Edits to a minibinder against a Bacteroidota four helix bundle protein

Target sequence: MRNFKELKIWQKGFQIAINCFRITETFPQQEKFGLALQINKSGVSIPSNIAEGSSRSSDKDYNRFIEIALGSSFELETQLLIAREVKYGNQELIGNTLAILTEEEKMITAFRETLTTAEKPQAKS

Starting binder sequence: MKLTVEELQRLAREAAGSEEKMEELMLILGEQKPETIREFRDVMAARAKEGDEPAEAFFRYLR

Predicted starting complex, target first:
């Protein structure tokens, strides 16, 4: 099993989470516990769930966390689109982060659908 | 872009030994219908059991 830090879906998720903090640091103060908090939680959730899933011994448990990461990515996409629409945060960084997030969603989807052990002849689980 | 399982297998063969091309393959796979992705997985798993190096490399990339 690979170190989770070597997984591209984790690395992209990590960068997305960092970008989220940079985006939200310039939000209006009234959003500190509102949209800014929501964005930061969703952003951190993506790499956190990938890392936790990688520790699980069964493919089913692993995929459960991958599904949570994918759900968090869609939630974050919605939140960033809202932030862009209301002109909160650095608009260029939001755009760049949305592009990375789209790639992340595609890669997580591919990972989820291909995540199966197939190294030896044995009954399908 | 929408590809056939045969085209996806060709891309996987080209991606063996290249992390950059493997990342591109994963992005392309993420654009396919779930049933196409699963069929690709099943074909690659069968090839890996037969000792096909590109198929083995694909699953090593995931794990």
């Amino acid at each position: 099993m690979r170190n989770f830090k070597e997984l591209k879906i984790w690395q992209k998720g990590f960068q997305i989470a960092i970008n989220c903090f940079r985006i939200t640091e310039t939000f209006p103060q009234q959003e500190k516990f509102g949209l800014a908090l929501q964005i930061n939680k969703s952003g951190v959730s993506i790499p956190s769930n990938i890392a936790e899933g990688s520790s699980r011994s069964s493919d089913k448990d692993y995929n459960r966390f991958i599904e949570i990461a994918l759900g968090s990515s869609f939630e974050l996409e919605t939140q960033l689109l809202i932030a862009r629409e209301v002109k909160y945060g650095n608009q260029e960084l939001i755009g760049n982060t949305l592009a990375i997030l789209t790639e992340e969603e595609k890669m997580i989807t591919a990972f989820r659908e291909t995540l199966t052990t197939a190294e030896k002849p044995q009954a399908k689980s | 872009m929408k590809l056939t399982v045969e085209e996806l297998q060709r891309l996987a063969r080209e991606a063996a030994g290249s992390e950059e091309k493997m990342e591109e393959l994963m992005l392309i796979l993420g654009e396919q219908k779930p049933e196409t992705i699963r069929e690709f997985r099943d074909v690659m798993a069968a090839r890996a059991k037969e000792g096909d190096e590109p198929a083995e490399a694909f699953f090593r990339y995931l794990r």

The site centred on a target helix carrying Glu103, Lys106, Met107, Ala110, Phe111, Glu113 and Thr114, with Arg2, Lys12 and Asp59 also taking part. The binder met it mainly with helices 2, 3 and 4 and its last residue. All structures and binding effects here were predicted by computation, and none was measured. Each trial was built on and compared with the reference, meaning the best design so far.

Trial 1 combined Gly30Glu and Leu62Trp. The binder's Gly30, in helix 2, grazed the target's Lys106, Thr109 and Ala110, while Leu62, in helix 4, packed against its Phe111 and Thr114. The variant was predicted to lose a great deal of affinity. It had no reliable docked position. Both edits added bulk at the interface, so crowding was plausible at either.

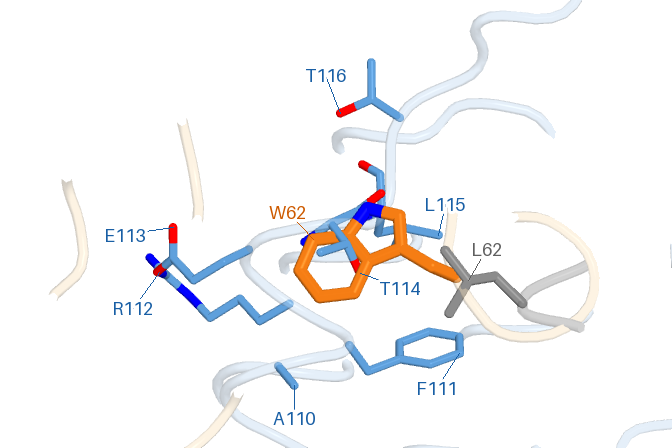
Leu62Trp overlaid on the reference pose near the target's Phe111 and Thr114, with the old side chain gray, the new one orange and target residues blue. In every panel, a dashed line is a polar contact in that particular model; the text counts only contacts that most of the models share.

Trial 2 was Arg38Val, in helix 3, where the arginine formed a salt bridge with the target's Glu113. The calculations indicated that the edit was about neutral toward complex formation. Valine only brushed Glu113, while the binder's Leu62 gained a backbone hydrogen bond to the target's Tyr62. The salt bridge seemed dispensable here, and Arg38 stayed.

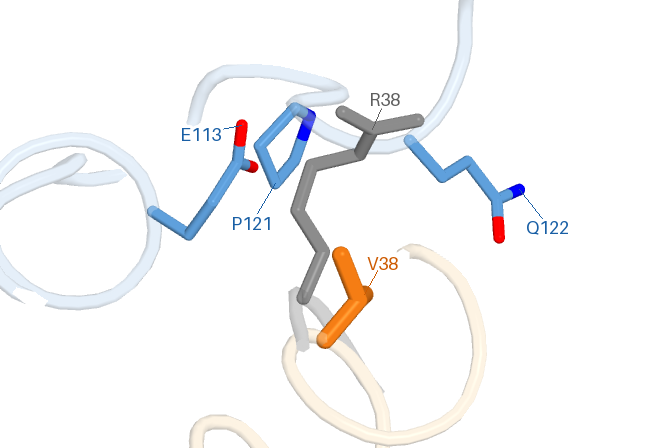
Arg38Val with the target's Glu113, Pro121 and Gln122.

Trial 3 was Leu29Met, at a helix 2 residue that scarcely reached the target's Ala110. With methionine installed, the design was predicted to be a roughly equivalent binder. The flexible side chain did pack against Ala110, but that small contact apparently added little, and the edit was not kept.

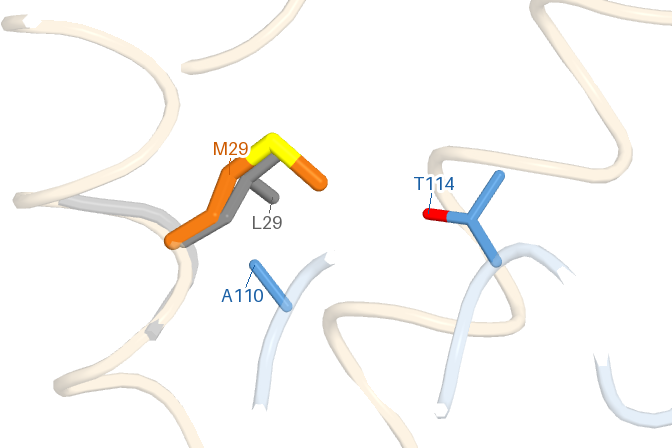
Leu29Met with the target's Ala110 and Thr114.

Trial 4 paired Leu29Tyr with Gly30Val, changing two neighbours that lightly touched the target around Ala110. Following these edits, the binder was expected to bind far less tightly. No dependable complex emerged. As in trial 1, a side chain had been added at Gly30, suggesting little room there, though the tyrosine could also have been responsible.

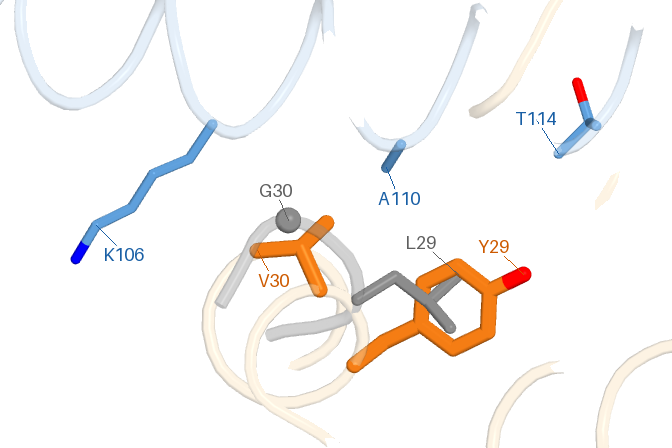
Gly30Val and Leu29Tyr with the target's Lys106, Ala110 and Thr114.

Trial 5 made Leu3Lys and Ser18Asp, at binder loop positions with no lasting target contact. Basically, the pair pushed predicted binding upward, and this became the reference. Neither new residue held a target contact, but the binder's Tyr61 now packed against the target's Phe111, Leu62 made a backbone hydrogen bond to its Tyr62, and Arg63 bonded to the backbone of its Arg56. Any effect was presumably indirect, perhaps through the binder's fold or surface charge.

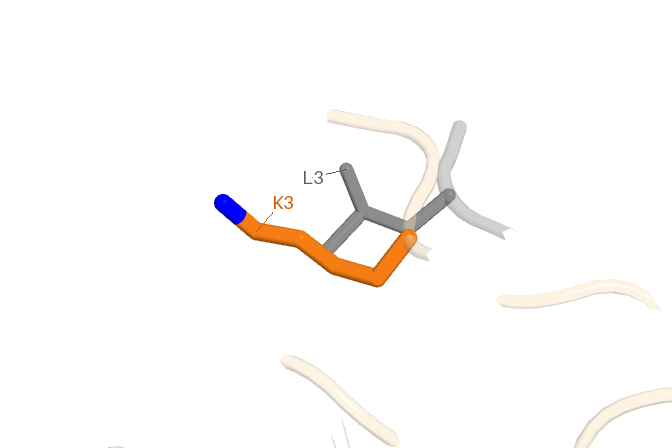
Leu3Lys, with no target residue near enough to draw.

Trial 6 made Glu19Asp and Met26Asp in helix 2. Glu19 had a salt bridge to the target's Arg2, and Met26 lay against its Met107, Ala110 and Phe111. This variant was predicted to lose much of its affinity, and it could not be placed with confidence. Burying a carboxylate on that nonpolar patch was a likely cost, although the shorter Asp19 may also have fallen short of Arg2.

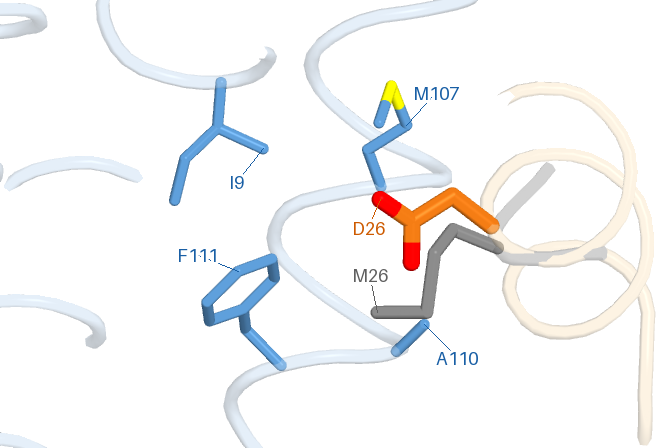
Met26Asp overlaid on the reference pose near the target's Met107, Ala110 and Phe111.

Trial 7 made Leu62Ile and Arg63Leu. Leu62 packed against the target's Phe111, Thr114 and Leu115, and the terminal Arg63 engaged its Arg56 backbone, Asp59 and Tyr62. The calculations indicated that the pair disfavored complex formation. Ile62 lost Leu115 and the backbone bond to Tyr62, and Leu63 made only a backbone bond to the target's Arg2. The binder's Glu19 also lost its salt bridge. Leucine could not pair with Asp59, which probably contributed.

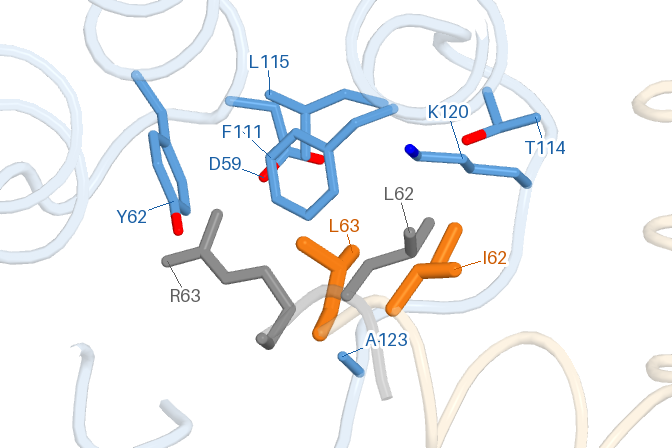
Arg63Leu and Leu62Ile with the target's Asp59, Tyr62, Phe111, Thr114 and Leu115.

Trial 8 made Glu23Leu and Leu29His in helix 2. Glu23 rested against the target's Lys8 and Met107 and paired with its Lys12, while Leu29 grazed Ala110. With both installed, the design was modelled as a far inferior binder, without a credible binding position. Removing an acid beside two lysines may have hurt, as may putting a polar ring by Ala110.

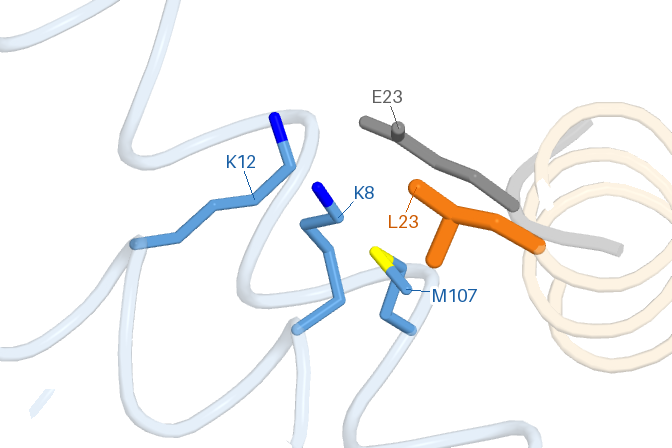
Glu23Leu overlaid on the reference pose near the target's Lys8, Lys12 and Met107.

Trial 9 made Met26Phe, over the target's nonpolar patch, and Ile37Arg in helix 3, where isoleucine leaned on the target's Glu113. Following these edits, the binder was predicted to bind less tightly. Phe26 traded Met107 for Thr114. Arg37 formed a salt bridge with Glu113, but the binder's Arg38 lost its own, and Arg41 stopped packing against Thr114. The new arginine seemed merely to take over a partner, while the rigid ring may have shifted the fit.

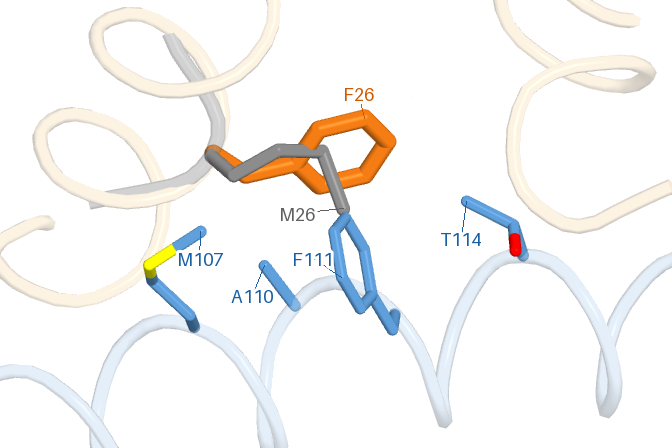
Met26Phe with the target's Met107, Ala110, Phe111 and Thr114.

Trial 10 made Glu23Gln, at the acid paired with the target's Lys12, and Leu62Gln, at the leucine against its Phe111, Thr114 and Leu115. In short, the pair pushed predicted binding sharply downward. Gln23 hydrogen bonded to the target's Glu6 backbone and Gln62 to its Thr114, but the salt bridge and the leucine's packing were gone, and the binder's Tyr61 and Arg63 lost contacts too. Hydrogen bonds were apparently poor substitutes for charge pairing and nonpolar burial.

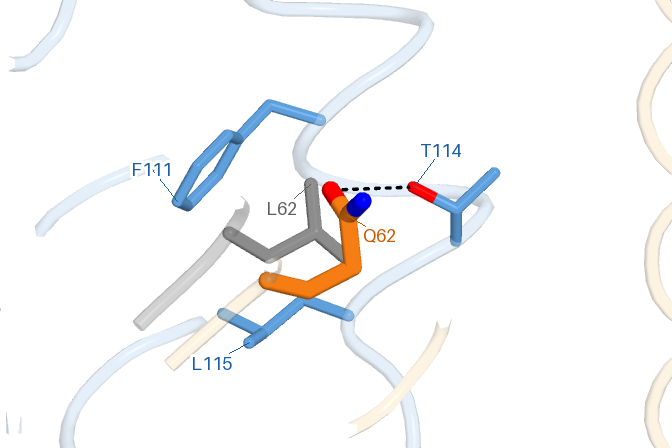
Leu62Gln with the target's Phe111, Thr114 and Leu115.

Trial 11 made Met26Tyr and Tyr61Asp. Both old residues touched the target's Phe111, and Tyr61, in helix 4, also packed against and backbone bonded to its Arg2. The variant was predicted to suffer a large loss of affinity. Tyr26 kept Met107 and Ala110 but missed Phe111, Asp61 held no contact, and the binder's Glu19, Leu62 and Arg63 each lost a polar link. Uncovering Phe111 was a plausible cause.

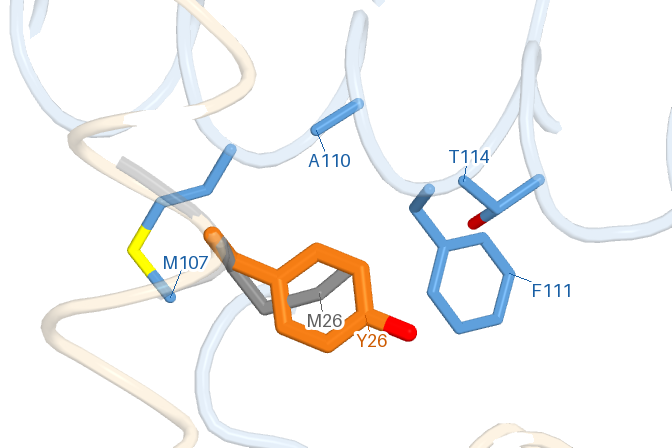
Met26Tyr with the target's Met107, Ala110, Phe111 and Thr114.

Trial 12 made Phe58Leu and Tyr61Phe in helix 4. Phe58 sat against the target's Thr114, and Tyr61 against its Arg2 and Phe111. The calculations indicated that the pair strongly disfavored complex formation. Leu58 lost contact, Phe61 kept only the backbone bond to Arg2, and the binder's Leu62 lost its backbone bond. These conservative swaps suggested that ring size at 58, the hydroxyl at 61, or both helped seat this helix.

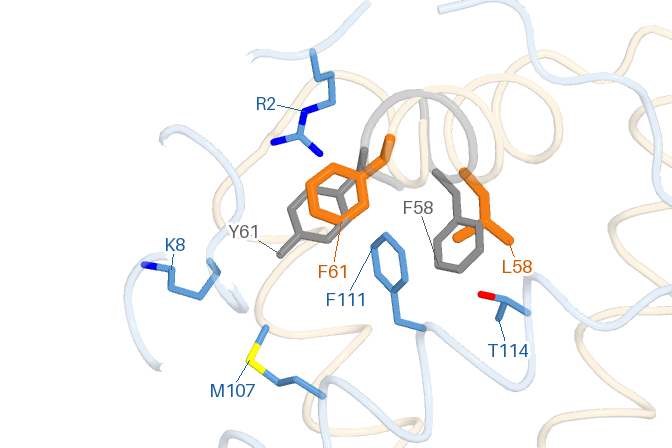
Tyr61Phe and Phe58Leu with the target's Arg2, Phe111 and Thr114.

Trial 13 was Glu23Asp alone, shortening the acid that touched the target's Lys8, Lys12 and Met107. With aspartate installed, the design was predicted to be a superior binder, and it became the reference. Asp23 retained only the packing against Lys8, so the contacts did not explain the gain. A shorter, less flexible acid may simply have suited this positively charged spot.

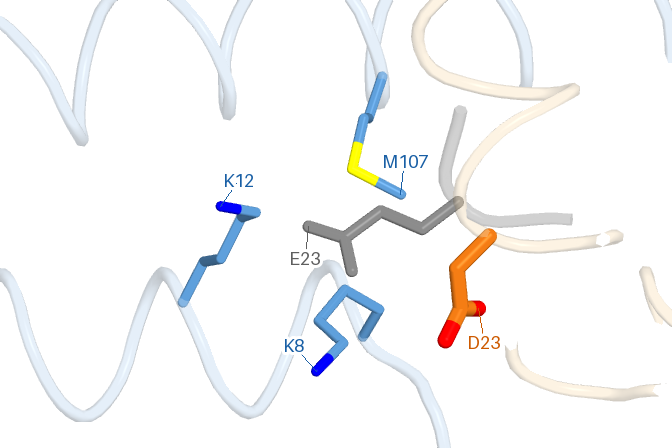
Glu23Asp with the target's Lys8, Lys12 and Met107.

Trial 14 made Leu27Met and Leu62Phe. Leu27, in helix 2, lay against the target's Glu103, Lys106 and Met107, and Leu62 against its Phe111, Thr114 and Leu115. Following these edits, the binder was expected to bind more tightly, and both were carried forward. Met27 gave up Lys106 and Phe62 gave up Leu115. Elsewhere, the binder's Asp23 paired with the target's Lys8, Leu29 packed against Ala110 and Pro34 reached Glu113, while Met26 left Ala110 and Phe111. The interface seemed to resettle, perhaps around the new ring beside Phe111, but neither edit was tested alone.

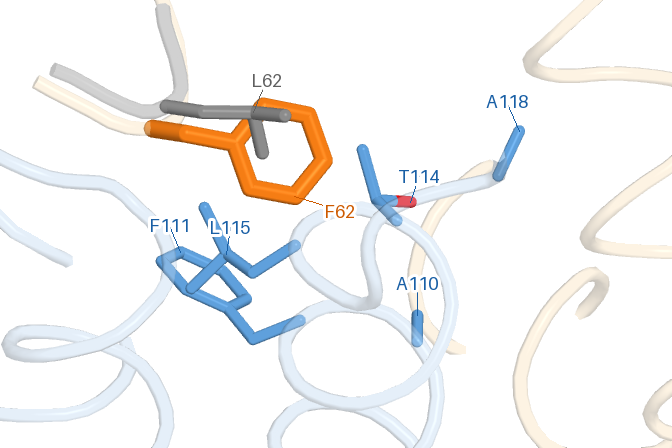
Leu62Phe with the target's Ala110, Phe111, Thr114 and Leu115.

Trial 15 made Asp23Trp and Arg38Leu, at residues forming salt bridges with the target's Lys8 and Glu113 respectively. Basically, the pair drove predicted binding far downward, leaving no trustworthy complex. Since valine had been tolerated at 38 earlier, the bulky, uncharged tryptophan was the likelier culprit.

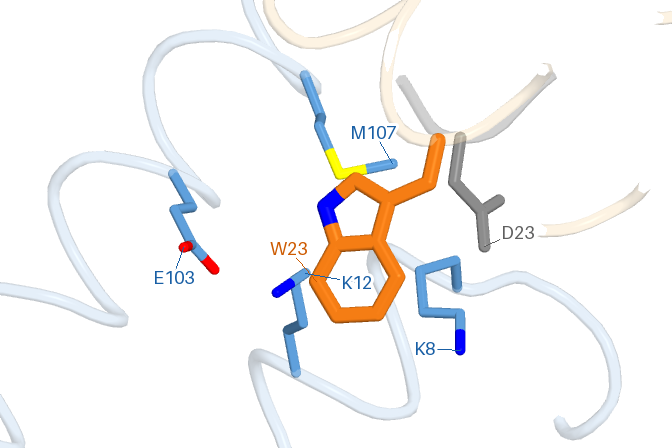
Asp23Trp overlaid on the reference pose near the target's Lys8, Lys12, Glu103 and Met107.

Trial 16 made Phe58Asp and Arg63Glu. Phe58 covered the target's Thr114, while Arg63 bonded to the backbone of its Arg2, Arg56 and Ser57, paired with Asp59 and lay against Tyr62. The variant was predicted to lose affinity heavily, and its docking was unresolved. Glu63 would probably repel Asp59, and Asp58 put a charge where a ring had packed.

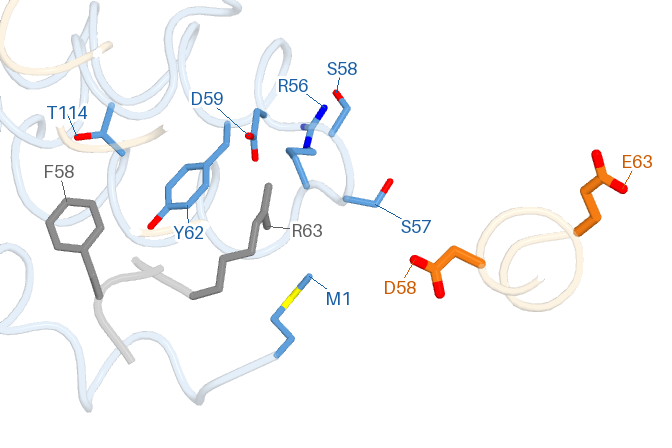
Arg63Glu and Phe58Asp overlaid on the reference pose near the target's Arg56, Asp59, Tyr62 and Thr114.

Trial 17 made Arg38Ser, at the partner of the target's Glu113, and Phe62Leu, at the ring against its Phe111 and Thr114. The calculations indicated that the pair greatly disfavored complex formation. Ser38 made no lasting contact. Leu62 regained Leu115 and the binder's Met26 returned to Ala110 and Phe111, while the contacts that Asp23, Leu29 and Pro34 had gained in trial 14 vanished. That reversal hinted that Phe62 supported the newer arrangement, though serine may have shared the blame.

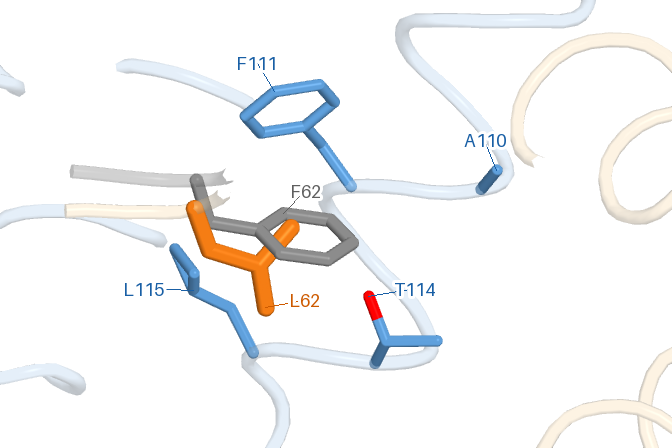
Phe62Leu with the target's Ala110, Phe111, Thr114 and Leu115.

Trial 18 was Asp23Tyr alone, replacing the acid paired with the target's Lys8. With tyrosine installed, the design was predicted to be a much inferior binder. Yet Tyr23 packed against the target's Lys8, Lys12 and Met107 and hydrogen bonded to Lys12 and Glu103, and the binder's Met26 regained Ala110 and Phe111. The broader contact apparently could not make up for the lost charge or added bulk.

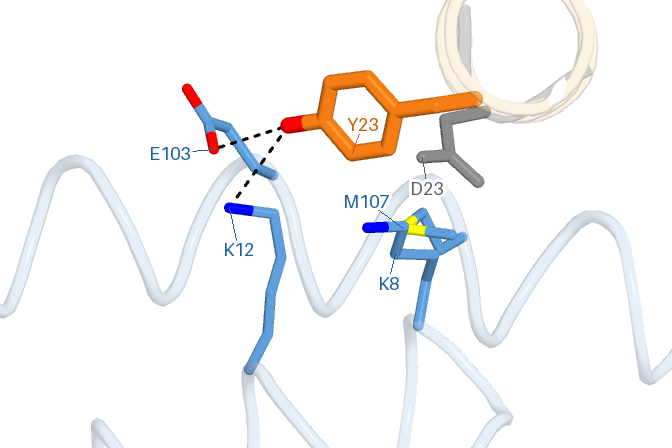
Asp23Tyr with the target's Lys8, Lys12, Glu103 and Met107.

The best design overall came from trial 14 and carried Leu3Lys, Ser18Asp, Glu23Asp, Leu27Met and Leu62Phe. It was predicted to bind far better than the start, with a confidently modelled interface.

Final binder sequence: MKKTVEELQRLAREAAGDEEKMDELMMILGEQKPETIREFRDVMAARAKEGDEPAEAFFRYFR

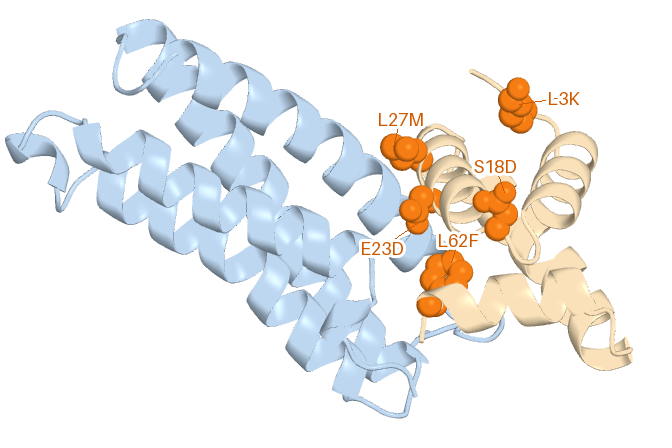
The final complex, with the target pale blue, the binder pale orange and side chains that differ from the start as orange spheres.

The predictions favored a nonpolar centre with matched charges around it. Against the target's Met107, Phe111 and Thr114, they favored methionines at binder positions 26 and 27 and aromatic rings as Phe58, Tyr61 and Phe62. At the edges, they favored a short acid at 23 by the target's Lys8, and Arg63 by its Asp59 and Arg56 backbone. The binder's Glu19 and Glu31 paired with the target's Arg2 and Lys106, and Ile37, Arg38 and Arg41 lined its Glu113 and Thr114, though the Arg38 salt bridge looked optional in an early design.

The predictions argued against uncharged residues at binder position 23, acids or aromatic rings at 26, acids or amides in the helix 4 cluster, replacing Arg63, and adding a side chain at Gly30. Apart from position 23, those warnings rested on paired edits and so were less certain. Throughout, suitable charge and shape seemed to matter more to predicted binding than simply touching more of the target.